The target was a capsular polysaccharide assembling protein CapF C-terminal domain-containing protein from Bacteroidota, possibly a single domain of it: MKITPLDSFSRDDRGYISEYTHERTGQHLIVFSKAGAVRGGHYHKGLSPSKDPEITILLSGTCTFTWRLAGELDSQSAQVVAPARVEVPPGVWHALYADTDTSFIEMNSLDEHVADTFYEE

The starting binder was a nanobody, numbered sequentially rather than by an antibody scheme: QVQLVESGGGLVQAGGSLRLSCAASGFTGEVWRMEWYRQAPGKEREGVASITRSGHGTRYADSVKGRFTISRDNAKNTVYLQMNSLKPEDTAVYYCNVENQLDGFNLDIYWGQGTQVTVSA

In silico complex, binder last:
């Protein structure tokens, strides 16, 4: 699990401008979450290359990432403030709590996500 | 509306036993993971035990292994915590938690109001 704040080229009362590396081509998910929404609650096995690791670019807002090795008791949490890059390795159960309204890009297609999403048993 | 109702807390002498229950109602997804947490005064909330949907994936905090047993009754959507050989350090408010996976993207998380367990020397 790796969280990397993205440096802002510009930040003022209008907002911020930052760069991210688009290291994957093809379709990406765009996700908007209202404050209080929770996404995830699953893990990936890396059957799709786009899930080894899963890459999320938090574009706006603040969220709380919660994660654990799939099947384990103890979870860890960190607050992530946009703009940021988050990498989730295979075998890591994770959930994203929208602390504010948030938007993010996930660098995988819908089909890649569906084909490589698993739940604790 | 989803509700979690804990019961079975109380005052008990060291070496005694209690059985906690948490009845979950009002949700529409499948319950994937049910958990017990506890929080002693002045301490952070800590995980005590978790159980997966099947009932076979159980995990325990090291401090309670061999003394506590988590179980569930899926017909009643109820999780139990059998607490044996209780010690004063087990004194805490015990909370039920449910992680309810709705689909491959969305998660709901619910907490109960807590039930007090007090173990006297």
């Amino acid at each position: 699990m790796k969280i990397t704040p993205l440096d802002s080229f510009s930040r003022d009362d209008r907002g911020y401008i930052s760069e991210y590396t688009h290291e994957r081509t093809g379709q990406h998910l765009i996700v908007f979450s209202k404050a209080g929404a929770v996404r995830g609650g699953h893990y990936h096995k890396g059957l799709s290359p786009s899930k080894d690791p899963e890459i999320t670019i938090l574009l706006s807002g603040t969220c709380t990432f919660t994660w654990r090795l799939a099947g384990e008791l103890d979870s860890q949490s960190a607050q992530v403030v946009a703009p940021a890059r988050v990498e989730v390795p295979p075998g890591v159960w994770h959930a994203l709590y929208a602390d504010t309204d948030t938007s993010f890009i996930e660098m995988n297609s819908l089909d890649e996500h569906v084909a490589d999403t698993f739940y604790e048993e | 509306q989803v509700q979690l109702v804990e019961s079975g807390g109380g005052l008990v002498q060291a070496g005694g036993s209690l059985r906690l229950s948490c009845a979950a109602s009002g949700f529409t997804g499948e319950v994937w993971r049910m958990e017990w947490y506890r929080q002693a005064p002045g301490k952070e909330r800590e995980g005590v035990a978790s159980i997966t949907r099947s009932g076979h994936g159980t995990r325990y905090a090291d401090s309670v292994k061999g003394r506590f047993t988590i179980s569930r009754d899926n017909a009643k959507n109820t999780v139990y915590l059998q607490m044996n050989s209780l010690k004063p350090e087990d004194t805490a408010v015990y909370y039920c938690n449910v992680e309810n996976q709705l689909d491959g993207f969305n998660l709901d998380i619910y907490w109960g109001q807590g039930t007090q367990v007090t173990v006297s020397a």

The site combined target strands (Val38, Arg39, Arg68, Trp93), helical residues (Leu110, His113) and loops, including acidic stretches around Glu72 and Glu120. The binder's CDR3 loop ran along target Val38 to His42, while CDR1 and CDR2 met the acidic stretches. All structures and binding effects described here were computational predictions, not measurements.

## Design 1

Binder Ala49 to Asp was combined with Thr52 to Tyr. Framework Ala49 had grazed target Leu73, and CDR2 Thr52 had hydrogen-bonded to the backbone of target Glu121. The pair scored below the start. Tyr52 bonded to target Glu120 instead, and binder Arg33 lost contact with target Arg68 and Glu72. The larger ring may have displaced it, though neither substitution was tested alone.

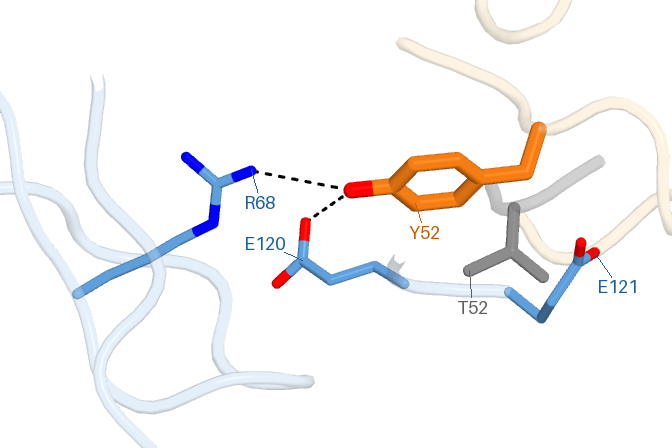
Thr52 to Tyr near target Arg68, Glu120 and Glu121, with the old side chain gray, the new orange and the target blue. In every panel, a dashed line is a polar contact in that particular model; the text counts only contacts that most of the models share.

## Design 2

Glu46 to Arg changed a framework residue with no stable target contact. This design was predicted to bind better and was carried forward. Arg46 made no stable contact either, so contacts did not explain the gain. A positive charge may have suited the acidic target loops at a distance.

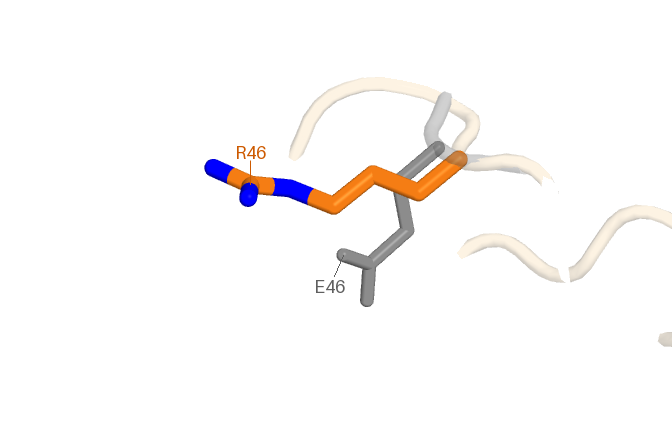
Glu46 to Arg, with no target residue close enough to draw.

## Design 3

Ser50 to Phe in CDR2 accompanied Leu107 to Met in CDR3. Ser50 had brushed target Leu73, while Leu107 had lain against target Val38, Gly41 and Trp93. The result scored above the best design so far, and both substitutions were kept. Phe50 covered target Gly71 and Leu73, and Met107 added target Gly40 while retaining a backbone hydrogen bond to Val38. Broader nonpolar packing probably helped, but the two contributions were not separated.

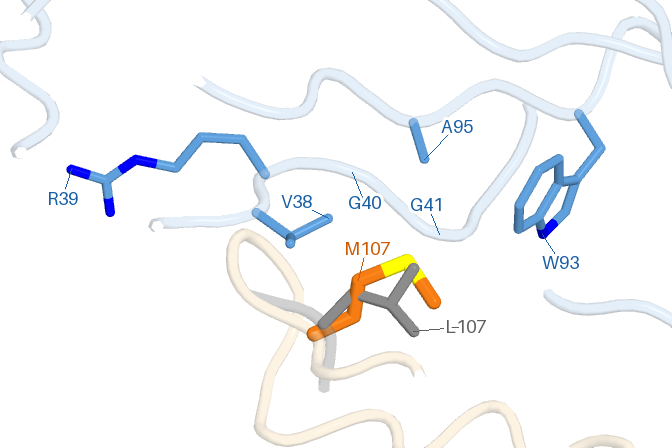
Leu107 to Met among target Val38, Gly40, Gly41 and Trp93.

## Design 4

Glu99 to Pro replaced a CDR3 residue that formed a salt bridge with target Arg68 and touched Trp93. Predicted binding was far worse, and the binder could not be placed reliably. Proline lacks the charge and restricts the backbone, either of which could have unsettled the loop.

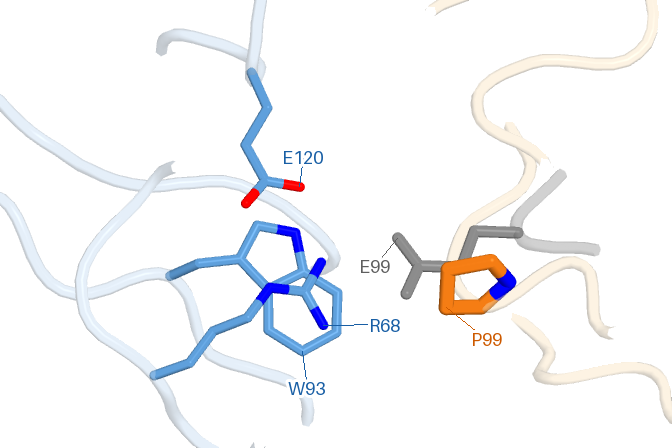
Glu99 to Pro, overlaid on the earlier pose, with target Arg68, Trp93 and Glu120.

## Design 5

Met107 to Tyr altered the side chain lying against target Val38, Gly40, Gly41 and Trp93. It scored far below the best design so far. Tyrosine kept those contacts and reached target Ala95, but binder Glu99 lost its packing against target Trp93. The rigid ring probably crowded a space that flexible methionine could fit.

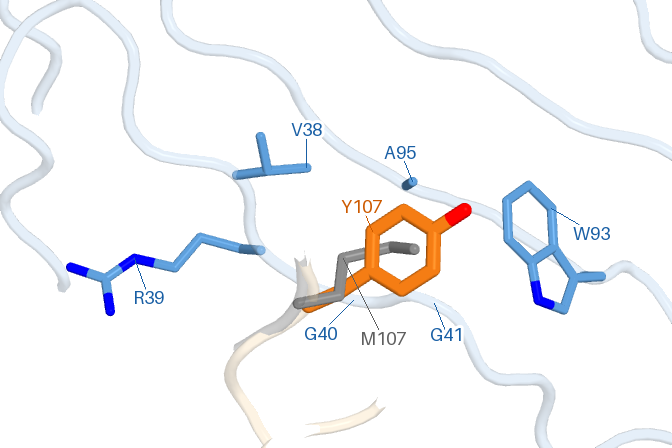
Met107 to Tyr among target Val38, Gly40, Trp93 and Ala95.

## Design 6

Glu99 to Asp shortened the binder's partner for target Arg68 and Trp93. The design was predicted to bind worse. Asp99 only grazed both residues, suggesting that the salt bridge needed glutamate's reach as well as its charge.

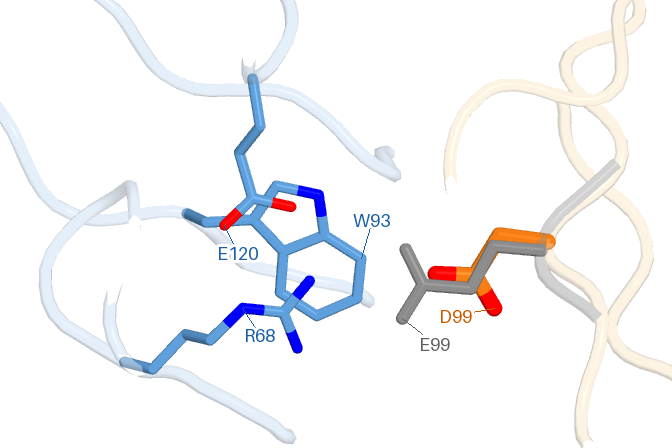
Glu99 to Asp beside target Arg68, Trp93 and Glu120.

## Design 7

Framework Gly47 to Glu was paired with CDR3 Phe105 to Asp. Their backbones had bonded to target Asp74 and Gly40, respectively, and the ring had rested on target Leu110 and His113. The pair scored far below the best design so far, with no dependable model of the complex. Charging a hydrophobic contact or placing an acid near target Asp74 could each have been responsible.

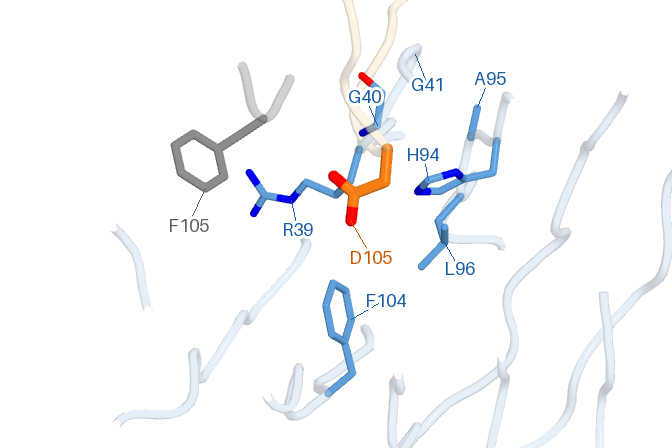
Phe105 to Asp, overlaid on the earlier pose, with target residues including Arg39, Gly40 and Gly41.

## Design 8

The reversion Arg46 to Glu came with Asn106 to Asp in CDR3. Arg46 had lightly touched target Asp74, and Asn106 had hydrogen-bonded to target Arg39. Binding was predicted to be far worse. Asp106 formed a salt bridge with target Arg39, but binder Gly47 lost its bond to target Asp74. Undoing the earlier charge reversal probably contributed, leaving the effect of Asp106 itself uncertain.

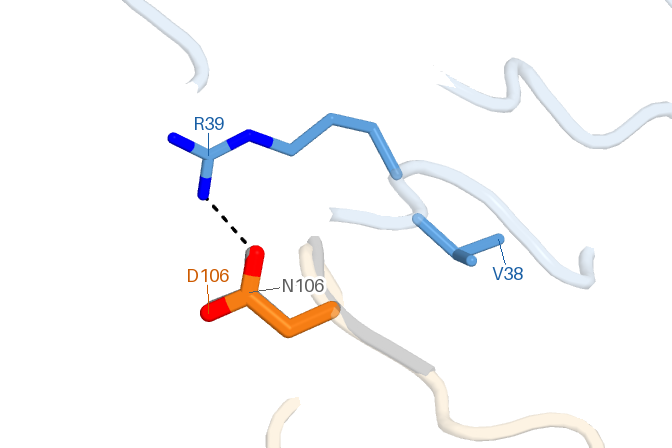
Asn106 to Asp beside target Val38 and Arg39.

## Design 9

Phe50 to Arg replaced the ring covering target Gly71 and Leu73. It scored below the best design so far. Arg50 gained a salt bridge to target Glu120 and bonds to the target backbone, but sat near target Arg68, while binder Arg33 lost several contacts. Repulsion among these arginines may have outweighed the new bonds.

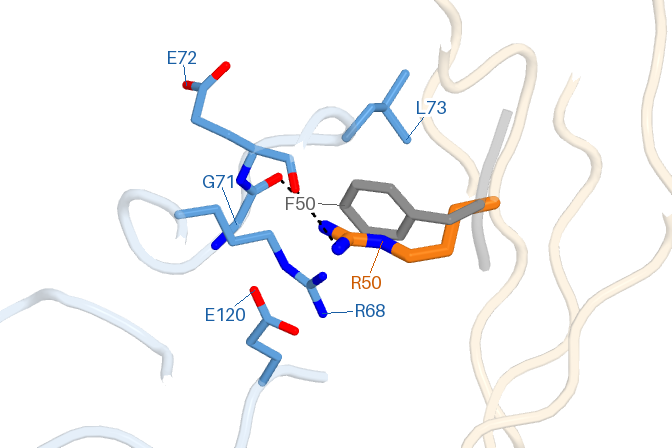
Phe50 to Arg among target Arg68, Gly71, Glu72, Leu73 and Glu120.

## Design 10

Gly104 to Asp added a side chain where the CDR3 backbone bonded to target His42 and His113. The design was predicted to bind better, and Asp104 was retained. It preserved those bonds, touched target Thr117 and hydrogen-bonded to target Tyr119. The gain could have come from these contacts, the charge or a less flexible loop.

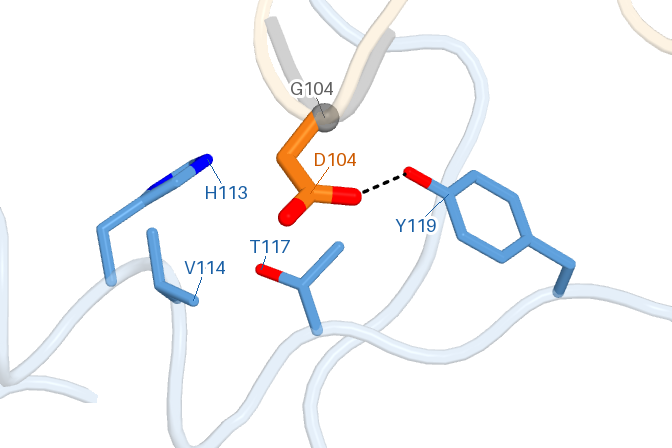
Gly104 to Asp near target His113, Val114, Thr117 and Tyr119.

## Design 11

Arg46 to Phe was combined with Phe50 to Gln. Arg46 had skimmed target Asp74, and Phe50 had spanned target Gly71, Glu72 and Leu73. This pair scored far below the best design so far. Phe46 found no stable partner, and Gln50 scarcely reached target Leu73. Both the lost charge and the lost packing plausibly mattered.

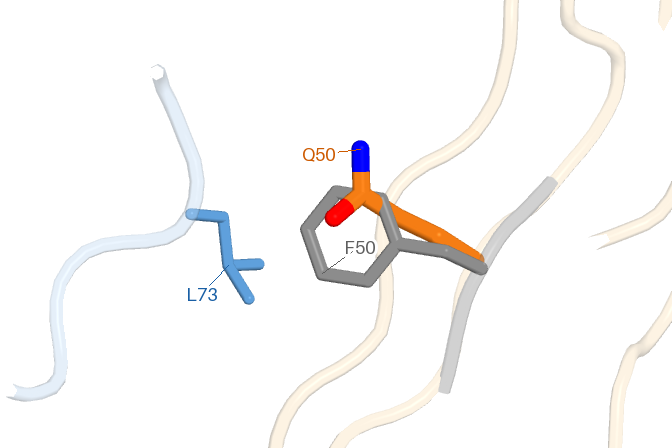
Phe50 to Gln near target Leu73, with the old binder overlaid on the new pose.

## Design 12

Asp103 to Glu lengthened a CDR3 residue in marginal contact with target Tyr119. Predicted binding became far worse. Glu103 held no stable contact, and binder Phe50, Thr52 and Gln101 each lost some packing. Local contacts did not explain so large a drop; aspartate may have supported the loop's shape.

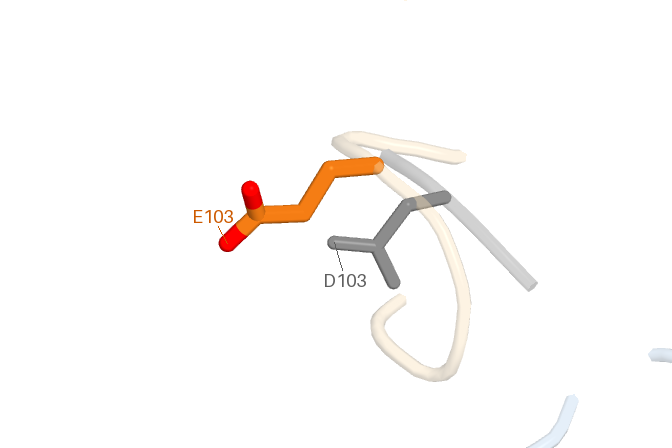
Asp103 to Glu, with no target residue close enough to draw.

## Design 13

Gln101 to Asn shortened a CDR3 side chain that bonded to the target Gly40 backbone and touched Gly41 and Tyr119. It scored about level with the best design so far and was not kept. Asn101 bonded to the backbones of target Gly40 and Gly41 and still met Tyr119, so either amide apparently served.

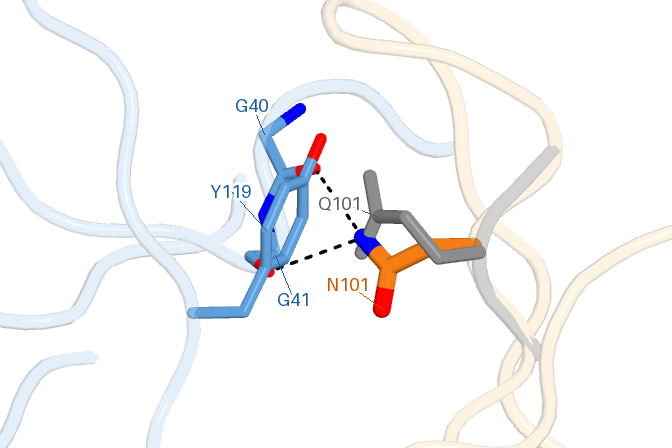
Gln101 to Asn beside target Gly40, Gly41 and Tyr119.

## Design 14

Asp104 to Glu extended the side chain contacting target Thr117 and Tyr119. Predicted binding was essentially unchanged, and Asp104 stayed. Glu104 kept only the backbone bonds to target His42 and His113. The earlier gain therefore seemed to owe more to charge, or to replacing glycine, than to aspartate's particular contacts.

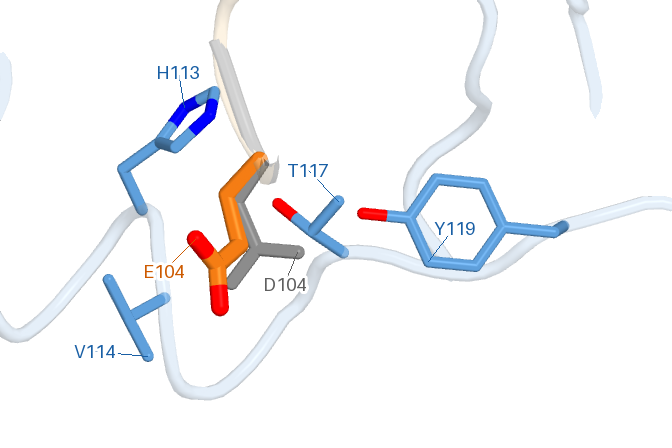
Asp104 to Glu near target His113, Val114, Thr117 and Tyr119.

## Design 15

Framework Val48 to Ile and CDR3 Ile109 to Leu changed residues that grazed target Leu73 and Val38, respectively. The result roughly tied with the best design so far, and neither was adopted. Ile48 remained a glancing contact and Leu109 made no stable one, consistent with tolerant peripheral positions.

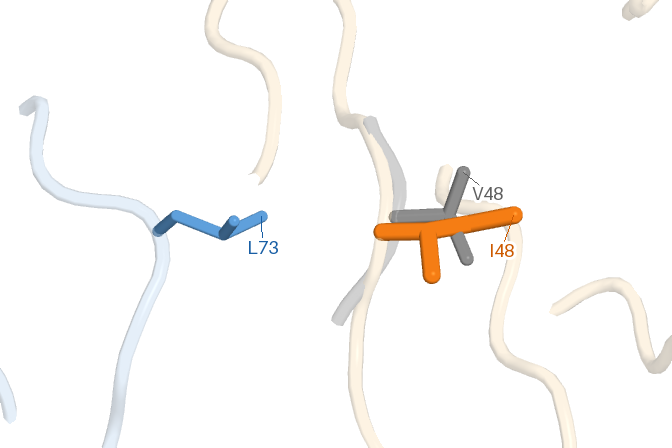
Val48 to Ile near target Leu73.

## Design 16

Thr52 to Leu accompanied Met107 to Phe. Thr52 had touched target Glu120 and bonded to the Glu121 backbone, while Met107 had met target Val38, Gly40, Gly41 and Trp93. The design was predicted to bind worse. Leu52 kept the packing without the hydrogen bond, and Phe107 extended to target Ala95. The missing hydroxyl or the added bulk could have caused the decline.

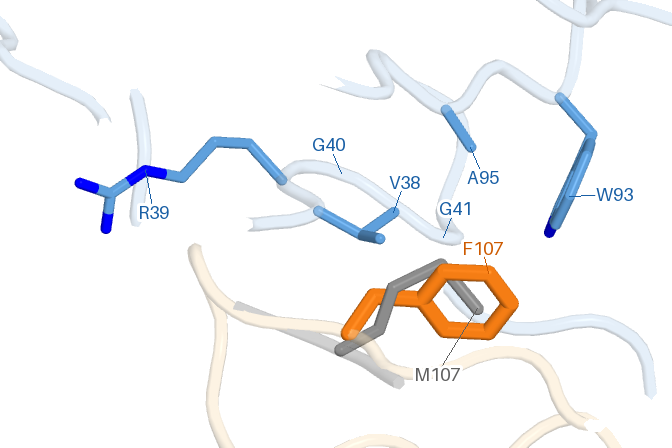
Met107 to Phe among target Val38, Gly40, Trp93 and Ala95.

## Design 17

Met107 to Phe was made alone, at the same contact with target Val38, Gly40, Gly41 and Trp93. It scored below the best design so far. The ring added target Arg39 and Ala95, but the backbone bond to target Val38 was lost. As with tyrosine, an aromatic side chain appeared to fit poorly despite touching more.

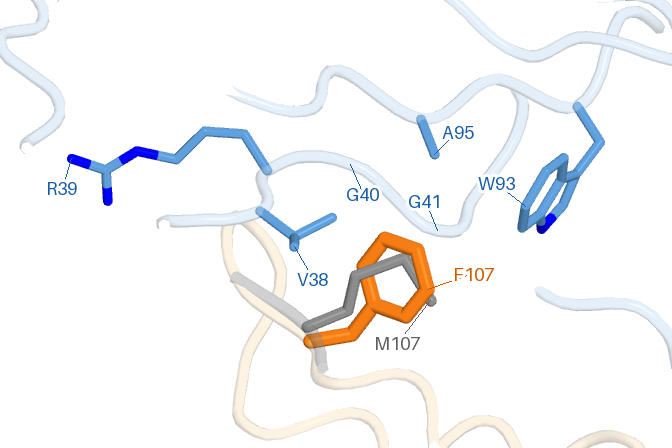
Met107 to Phe among target Val38, Arg39, Trp93 and Ala95.

## Final design and target preferences

The best design overall was design 10, carrying Glu46 to Arg, Ser50 to Phe, Gly104 to Asp and Leu107 to Met. Its interface was modelled confidently, and it was predicted to bind far better than the start.

Final sequence: QVQLVESGGGLVQAGGSLRLSCAASGFTGEVWRMEWYRQAPGKERRGVAFITRSGHGTRYADSVKGRFTISRDNAKNTVYLQMNSLKPEDTAVYYCNVENQLDDFNMDIYWGQGTQVTVSA

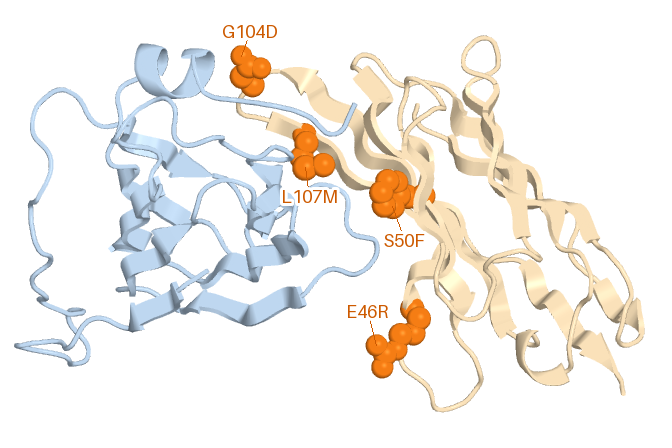
The final complex, with the target pale blue, the binder pale orange and side chains differing from the start as orange spheres.

The predictions favored a CDR3 whose backbone paired with target Val38 and Gly40. It carried Phe105 against target Leu29, Leu110 and His113, a flexible nonaromatic residue at 107, and a Glu99 long enough to reach target Arg68. Either acid suited binder position 104 and either amide suited 101, whereas 103 preferred aspartate to glutamate.

Elsewhere, the favored binders had a positive charge at 46, Phe50 over the target's Gly71 to Leu73 loop, and Arg33 and Thr52 engaging target Glu120 and Glu121. The predictions disfavored rings at binder position 107, proline or aspartate at 99, and arginine at 50. Extra contacts offered no predicted benefit when they appeared to bring crowding or like-charge repulsion.